# Shaping a nanobody against an archaeal thioredoxin-like fold

The starting design was a 126-residue nanobody that lay across strands, loops and a helix of its target, an archaeal thioredoxin-like fold domain-containing protein.

Target: MKMTTVELYYSDTCLTCHQVRALLMETLPKTVKFKEINTSYPEGKQKASELNIMSVPTVVIDKDVVFVGRVSKDELLKELSLRK

Starting nanobody: EVQLLESGGGLVQPGGSLRLSCAASGFISLRHALSWVRQAPGKGPEWVSGISVGDGKTYYADSVQGRFTISRDNSKNTLYLQMNSLRAEDTAVYYCARFVIVYDDGRLTFQLLASRGQGTLVTVSS

Predicted structure:
């Protein structure tokens, strides 16, 4: 049985990342595992590079880069429903 | 993970037609675009055409506008490129690829994701 994982890639200097974090915290069902990856530090930067993430905020769902920049609540919910 | 497999290439005379296919396996996000990219011998990759998964809008490079038609069969998870009025400069290996739609400050751009297939060779020669 595989839980859906949602990852937010962010940086310490990214003001818009706070808005996306708030949306994710409000919207994600409790059945989804949520992680945050800080690209200001070497480990987070390396993880972002492996997925070719060039800007933040970036939302990754199960290793798939889905949202880069702005995130719509309706699109997020639809994406999650299609992935179960 | 999404895997992409191109087919349909071959040798064709100038003015001829070919139809390329790309079979996709796995889930493809509504925030992605599926595209054809080609690489001629000794040259860098050139984006050819794309289709947005979410709304089905199609896009073409100027060099192929009016000659090539991109389409997608959602039921078979297959991308097509119909190539008409082929020219020698269309000779290339054709790859299908996924792009993520980037929304930044009112602008829409596309960013290449890591996955693409092995490609299919199209040769246009007399």
């Amino acid at each position: 049985m595989k839980m859906t994982t949602v990852e937010l890639y962010y940086s310490d200097t990214c003001l818009t990342c706070h808005q996306v974090r708030a949306l994710l915290m409000e919207t994600l069902p409790k059945t989804v595992k949520f992680k945050e990856i800080n690209t200001s530090y070497p480990e987070g930067k390396q993880k972002a590079s492996e997925l070719n993430i060039m800007s933040v905020p970036t939302v990754v769902i199960d290793k798939d880069v889905v949202f880069v920049g702005r995130v719509s609540k309706d699109e997020l919910l639809k994406e999650l429903s299609l992935r179960k | 993970e999404v895997q992409l497999l191109e087919s349909g290439g071959g040798l064709v005379q100038p003015g001829g037609s070919l139809r390329l296919s790309c079979a996709a396996s796995g889930f493809i996000s509504l925030r992605h675009a599926l595209s054809w990219v080609r690489q001629a011998p000794g040259k860098g990759p050139e984006w050819v055409s794309g289709i947005s998964v979410g709304d089905g809008k199609t896009y073409y490079a100027d060099s192929v506008q009016g000659r090539f038609t991109i389409s997608r069969d959602n039921s078979k998870n297959t991308l097509y490129l119909q190539m008409n009025s082929l020219r020698a400069e269309d000779t290339a290996v054709y790859y299908c690829a996924r792009f993520v739609i980037v929304y930044d400050d009112g602008r829409l751009t596309f960013q290449l994701l890591a996955s693409r297939g092995q490609g299919t060779l199209v040769t246009v020669s007399s």

With each chain numbered sequentially, not by an antibody scheme, the binder's CDR1 loop met the target helix from Glu75 to Arg83 and reached the strand around Phe67. CDR3 followed that strand from Asp64 to Val68 and touched target loops at Asn52, Met54 and Arg70.

All structures and binding outcomes here were computed, with no experiment behind them. Each variant carried a few swaps in the template, meaning the best nanobody so far.

## The strand and helix contacts

The first variant changed valine 102 to tryptophan and leucine 113 to glutamine, residues that had rested on target Val68 and Val65, respectively. Given these swaps, the model expected greatly diminished binding. It could not place the binder reliably. A bulky ring may have crowded one valine, or a polar amide may have covered the other poorly.

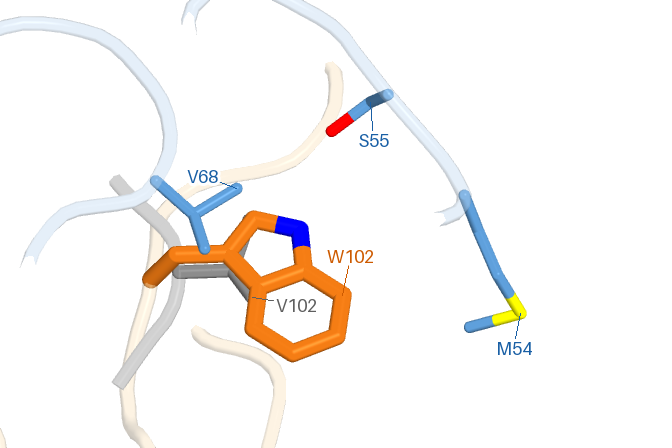
Valine 102 to tryptophan, with the old side chain gray, the new one orange, and target Met54, Ser55 and Val68 blue. Each close-up shows one of several predicted models, with close polar atoms joined by dashes; the discussion ignores those that don't recur across predictions.

Next came histidine 32 to aspartate, arginine 98 to histidine and leucine 112 to threonine. His32 had hydrogen-bonded to the target's Val65 backbone, Arg98 had formed a salt bridge with Asp64, and Leu112's backbone had bonded to Asn52. Predicted affinity was far lower than the template's, with no dependable pose. Removing a positive charge and adding a negative one near Asp64 was plausibly unfavorable.

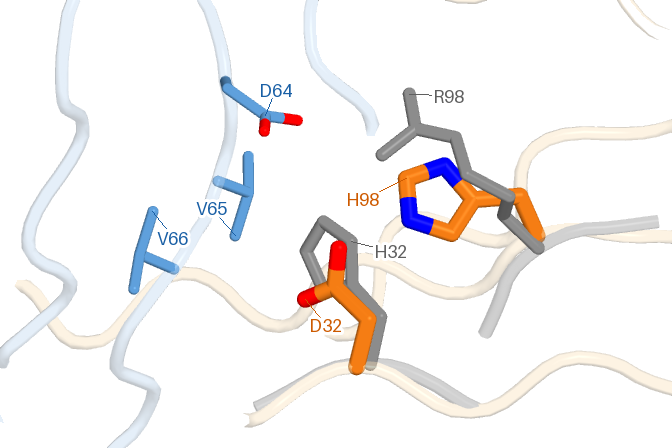
Histidine 32 to aspartate and arginine 98 to histidine, overlaid on the template's pose beside target Asp64, Val65 and Val66.

Serine 29 to arginine and leucine 30 to valine altered a hydrogen-bond partner of target Glu79 and a side chain lying against Lys78 and Leu82. The pair rendered the modelled binder much less sticky. Its position became uncertain. Arginine can pair with glutamate, but it may have been too long here, or valine too short.

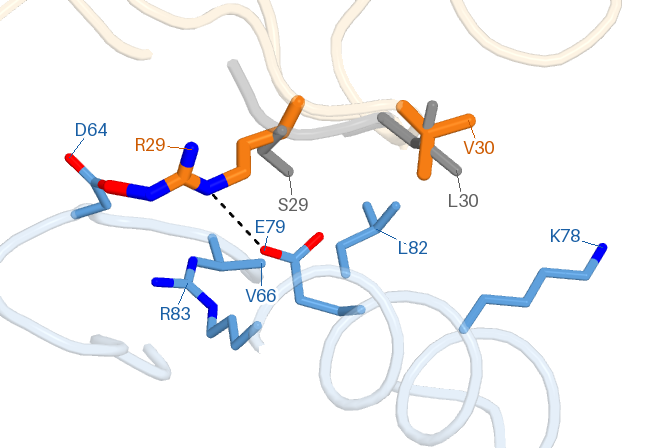
Serine 29 to arginine and leucine 30 to valine, near target Lys78, Glu79 and Leu82.

Another variant combined phenylalanine 27 to leucine, isoleucine 101 to tyrosine and leucine 113 to isoleucine. Phe27 had covered target Glu79, Leu82 and Arg83, Ile101 had grazed Val68, and Leu113 had met Val65. Binding was expected to fall sharply. No reliable complex emerged to show which change of shape mattered.

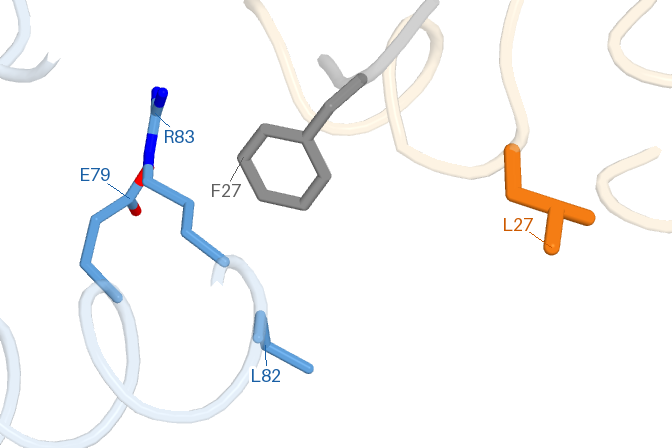
Phenylalanine 27 to leucine, overlaid on the template's pose beside target Glu79, Leu82 and Arg83.

The starting design then received phenylalanine 27 to isoleucine, histidine 32 to asparagine and alanine 114 to phenylalanine. Phe27 had lain on the target helix and His32 had bonded to the Val65 backbone, while Ala114 had no lasting contact. Predicted affinity was higher, and this became the template.

Ile27 touched only target Arg83, and neither Asn32 nor Phe114 made a steady contact. New hydrogen bonds joined the binder's Leu30 backbone to Glu79 and its Arg31 to the Val68 backbone, although some packing on target Met54, Val65 and Val66 disappeared. CDR1 may have settled differently, but no single swap could be credited.

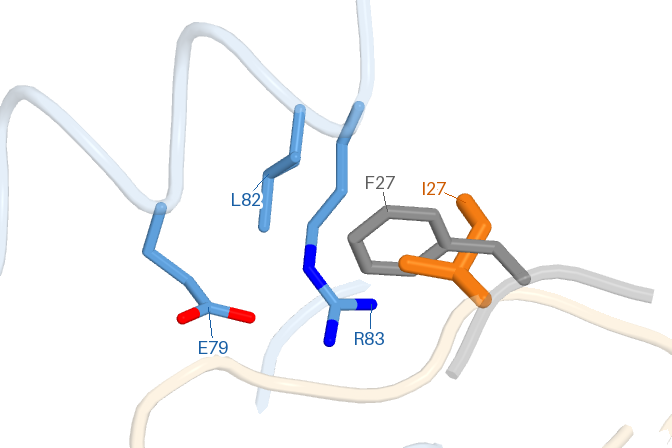
Phenylalanine 27 to isoleucine, beside target Glu79, Leu82 and Arg83.

## CDR1 and the base of CDR3

Isoleucine 27 to tyrosine, leucine 30 to tryptophan and valine 102 to methionine came together. Ile27 had touched target Arg83, Leu30 had met Lys78, Glu79 and Leu82, and Val102 had sat on Val68. The swaps left the binder far less sticky in the prediction, without a trustworthy pose. All three side chains grew, so crowding was a reasonable suspect.

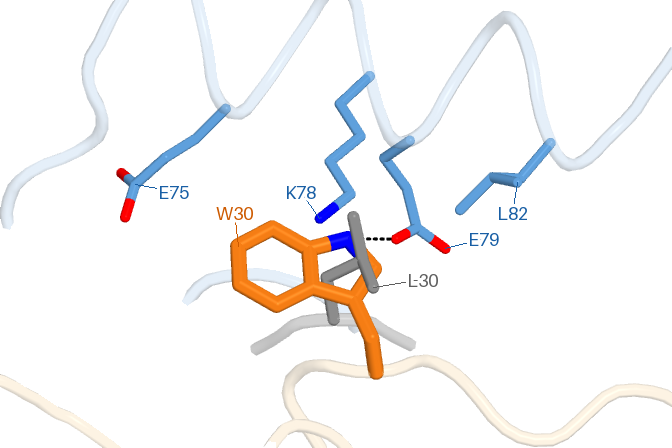
Leucine 30 to tryptophan, beside target Glu75, Lys78, Glu79 and Leu82.

Isoleucine 27 to leucine and arginine 98 to isoleucine changed the partners of target Arg83 and Asp64. Given this pair, the model expected much weaker binding and found no convincing placement. Isoleucine cannot form a salt bridge, which offered the simplest explanation, although leucine's different branching could also have contributed.

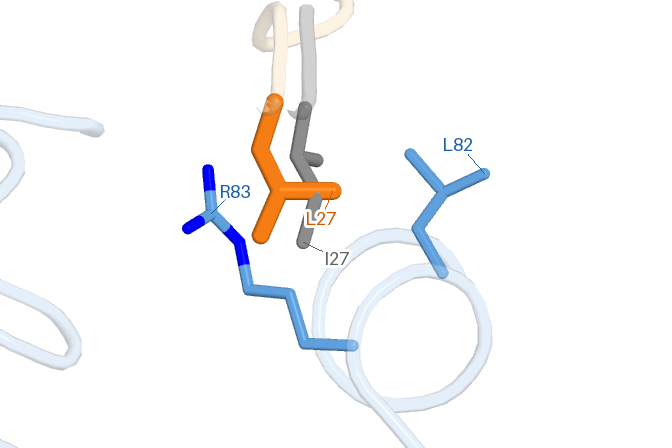
Isoleucine 27 to leucine, overlaid on the template's pose near target Leu82 and Arg83.

The next variant carried serine 29 to threonine, arginine 98 to isoleucine and isoleucine 101 to valine. The originals had bonded to target Glu79, paired with Asp64 and brushed Val68, respectively. Computed affinity dropped far below the template's, and the pose was unresolved. Threonine kept a hydroxyl, but with Arg98 also gone, its own effect could not be judged.

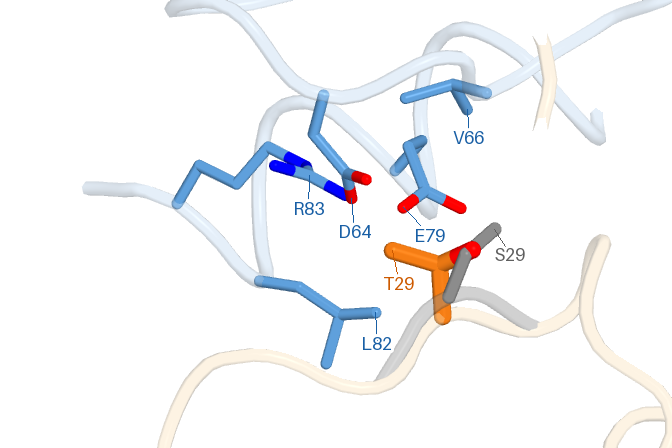
Serine 29 to threonine, overlaid on the template's pose near target Glu79, Leu82 and Arg83.

Leucine 30 to isoleucine was paired with glutamine 111 to isoleucine. Leu30 had leaned on target Lys78 and Leu82, and Gln111 had bonded to the Asn52 backbone. The modelled binder was about as sticky as before, so the template stayed.

Ile30 met target Glu75 and Lys78 and kept the backbone bond to Glu79, while Ile111 met Val68. The binder's Val100 regained Val65, but its Tyr103 lost a backbone bond that the template made with Arg70. Added packing may have offset the lost hydrogen bonds.

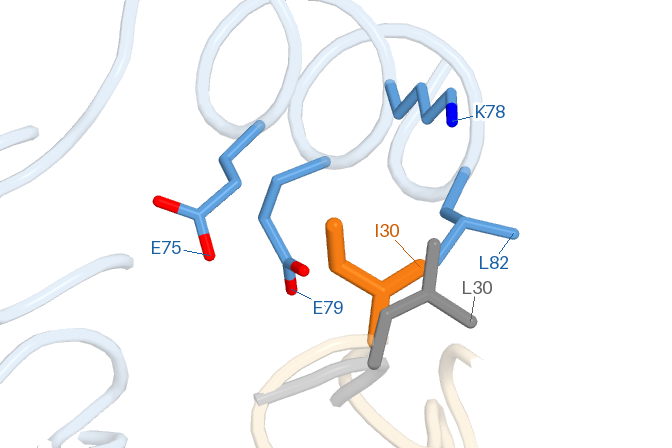
Leucine 30 to isoleucine, beside target Glu75, Lys78, Glu79 and Leu82.

## Around the target's acidic side chains

Arginine 31 to leucine, valine 100 to aspartate and tyrosine 103 to proline followed. Arg31 had lain on target Phe67, bonded to the Val68 and Arg70 backbones and formed a salt bridge with Glu75. Val100 had touched Val68, and Tyr103 had shared a backbone bond with Arg70. The model expected severely diminished binding and gave no firm pose. Each swap had a plausible cost: leucine lacks arginine's polar group, aspartate brings charge to a nonpolar patch, and proline has no backbone NH to donate.

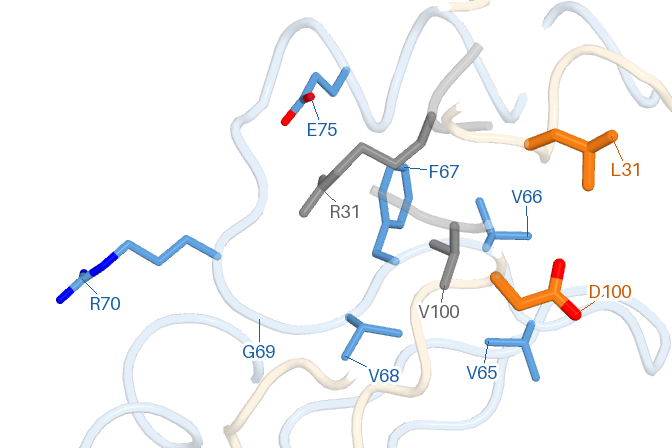
Arginine 31 to leucine and valine 100 to aspartate, overlaid on the template's pose near target Phe67, Val68, Arg70 and Glu75.

Isoleucine 27 to glutamate, serine 29 to asparagine and arginine 98 to lysine replaced the partners of target Arg83, Glu79 and Asp64. Predicted affinity was far lower, and the docking was uncertain. The charges looked complementary on paper, so reach and geometry may have mattered too. Lysine, for instance, lacks arginine's flat, forked hydrogen-bonding end.

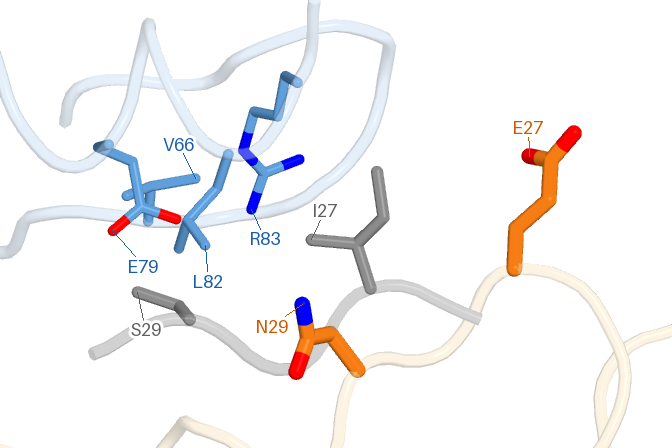
Serine 29 to asparagine and isoleucine 27 to glutamate, overlaid on the template's pose near target Glu79, Leu82 and Arg83.

Within CDR1, isoleucine 27 to tryptophan, serine 29 to arginine and leucine 30 to histidine changed residues that had lined the target helix from Lys78 to Arg83. Together they made the binder much less sticky in the model. No credible pose remained, perhaps because the larger side chains kept the loop from approaching Glu79.

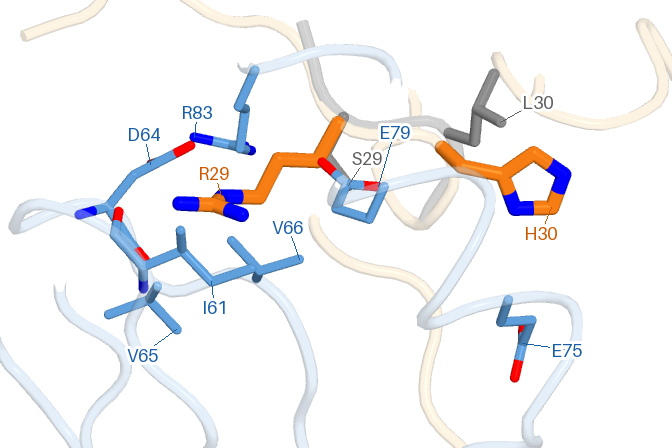
Serine 29 to arginine and leucine 30 to histidine, overlaid on the template's pose near target Asp64, Glu75 and Glu79.

Isoleucine 27 to threonine and arginine 98 to asparagine revisited the contacts with target Arg83 and Asp64. Given these swaps, binding was expected to weaken greatly. The binder could not be positioned with confidence. A short, neutral asparagine was probably a poor substitute opposite Asp64, though threonine also offered less nonpolar surface.

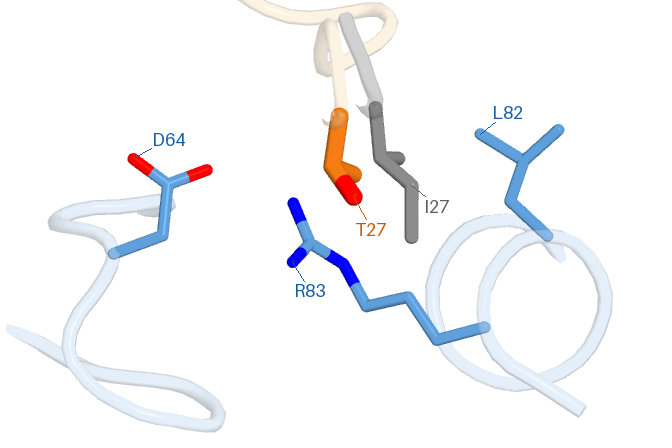
Isoleucine 27 to threonine, overlaid on the template's pose near target Asp64, Leu82 and Arg83.

## The helix face and its margins

Isoleucine 28 to leucine and phenylalanine 110 to proline involved one residue that had only skimmed target Leu82 and another with no stable contact. Predicted affinity was lower than the template's. Both new residues remained peripheral, while the binder's Gln111 lost its bond to the Asn52 backbone and its Tyr103 gained packing on Arg70. Proline may have reshaped CDR3 beside Gln111, although it was not tested alone.

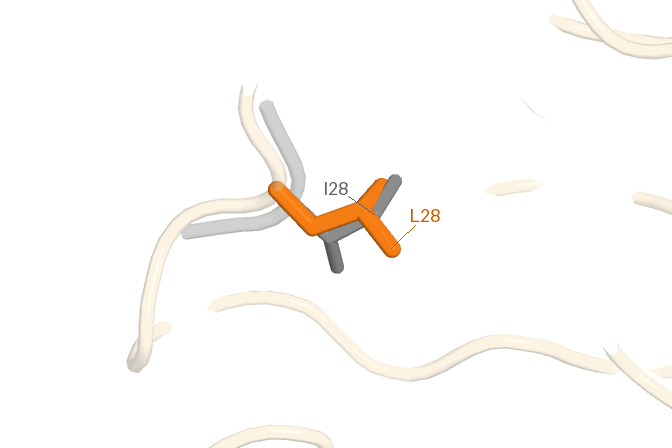
Isoleucine 28 to leucine, with no target residue near enough to be drawn.

Leucine 30 to isoleucine returned alongside alanine 33 to valine. Leu30 had rested against target Lys78 and Leu82, and Ala33 had no regular partner. This pair rendered the modelled binder stickier and was carried forward. Ile30 again met Glu75 and Lys78 and kept the backbone bond to Glu79, while Val33 made no steady contact. Valine may have supported the loop internally, or the earlier Gln111 swap may have masked a benefit of Ile30. The contacts did not settle which.

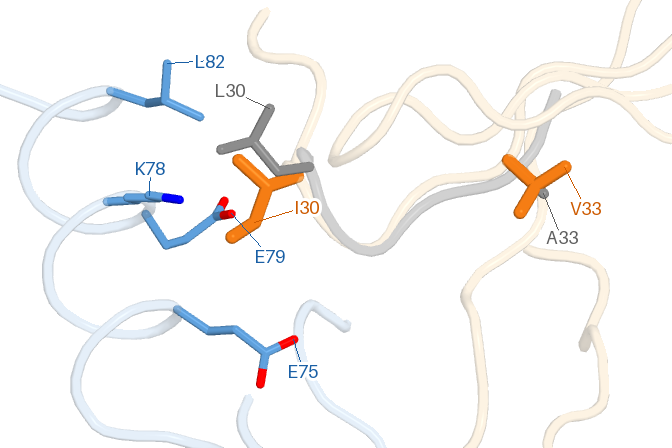
Leucine 30 to isoleucine and alanine 33 to valine, with target Glu75, Lys78, Glu79 and Leu82.

On that template came serine 29 to lysine and phenylalanine 114 to glutamine. Ser29 had bonded to target Glu79, whereas Phe114 had no persistent contact. The model expected far poorer binding and produced no reliable arrangement. As with arginine earlier, a long positive side chain may not have fitted in serine's place, though losing Phe114 could also have mattered.

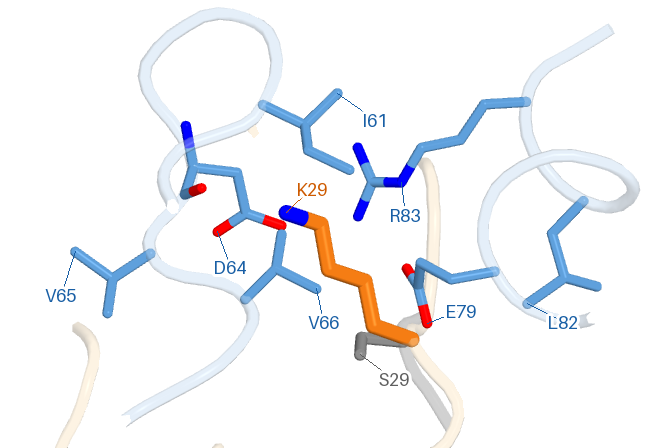
Serine 29 to lysine, overlaid on the template's pose near target Asp64, Val66 and Glu79.

## CDR3 beside the target's Arg70 loop

Isoleucine 101 to leucine was combined with tyrosine 103 to asparagine. Ile101 had lightly touched target Val68, and in this template Tyr103 had bonded to Val68, backbone to backbone. Predicted affinity was higher, and the variant became the template.

Leu101 still only brushed Val68. Asn103 made backbone hydrogen bonds with both target Val68 and Arg70 and nestled against Arg70. The binder's Asp105 gained a salt bridge to Arg70, and its Gln111 regained Met54. The smaller residue at 103 may have let the backbones align more closely, but Leu101 could have shared in the effect.

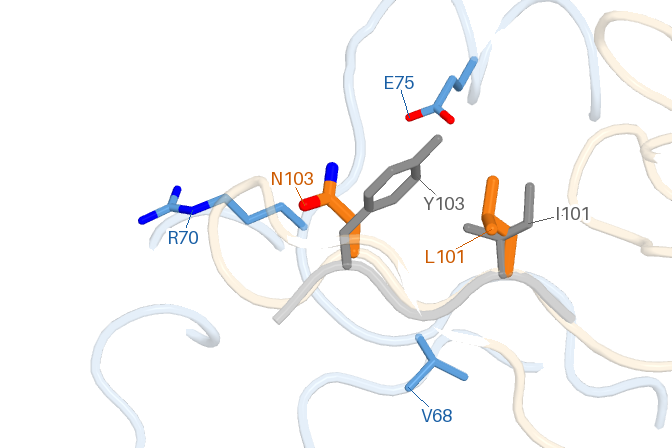
Tyrosine 103 to asparagine and isoleucine 101 to leucine, near target Val68, Arg70 and Glu75.

Isoleucine 27 to phenylalanine, asparagine 103 to threonine and aspartate 105 to lysine came next. Ile27 had touched target Arg83, Asn103 had bonded to Val68 and Arg70, and Asp105 had paired with Arg70. The swaps made the predicted binder far less sticky, with no secure pose, and were dropped. Since phenylalanine had been accommodated at the start, the charge reversal facing Arg70 was a likelier cause, though unproven.

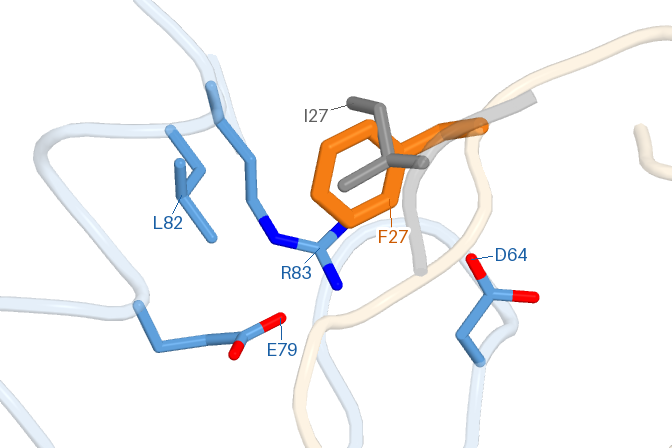
Isoleucine 27 to phenylalanine, near target Glu79, Leu82 and Arg83.

## The whole interface

The best design carried Ile27, Ile30, Asn32, Val33, Leu101, Asn103 and Phe114. Its predicted binding was far better than the starting design's, and its interface was modelled with confidence.

Final nanobody: EVQLLESGGGLVQPGGSLRLSCAASGIISIRNVLSWVRQAPGKGPEWVSGISVGDGKTYYADSVQGRFTISRDNSKNTLYLQMNSLRAEDTAVYYCARFVLVNDDGRLTFQLLFSRGQGTLVTVSS

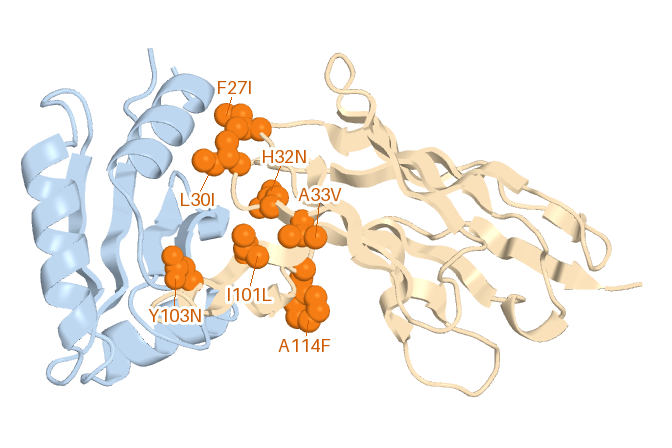
The final complex, with the target pale blue, the binder pale orange and the side chains that differ from the start as orange spheres.

Along the target helix, the predictions favored medium-sized nonpolar side chains at binder positions 27 and 30, with a small serine at 29 bonding to Glu79. They favored opposite charges across the interface: binder Arg31 with Glu75, Arg98 with Asp64, and Asp105 with Arg70. Over the strand, the preferred design placed Val100 and Val102 on target Val68 and Leu113 on Val65, with Asn103 pairing backbone to backbone. Its Gln111 and Phe114 rested on target Met54 and Asn52.

The predictions disfavored every variant that replaced Ser29 or Arg98, as well as those with aromatic rings at 30, larger residues at 102, aspartate at 100, lysine at 105 or proline at 103 or 110. Those swaps always came with others, so each was a warning rather than an isolated cause. Overall, the model preferred compact packing that left the salt bridges and backbone hydrogen bonds room to form.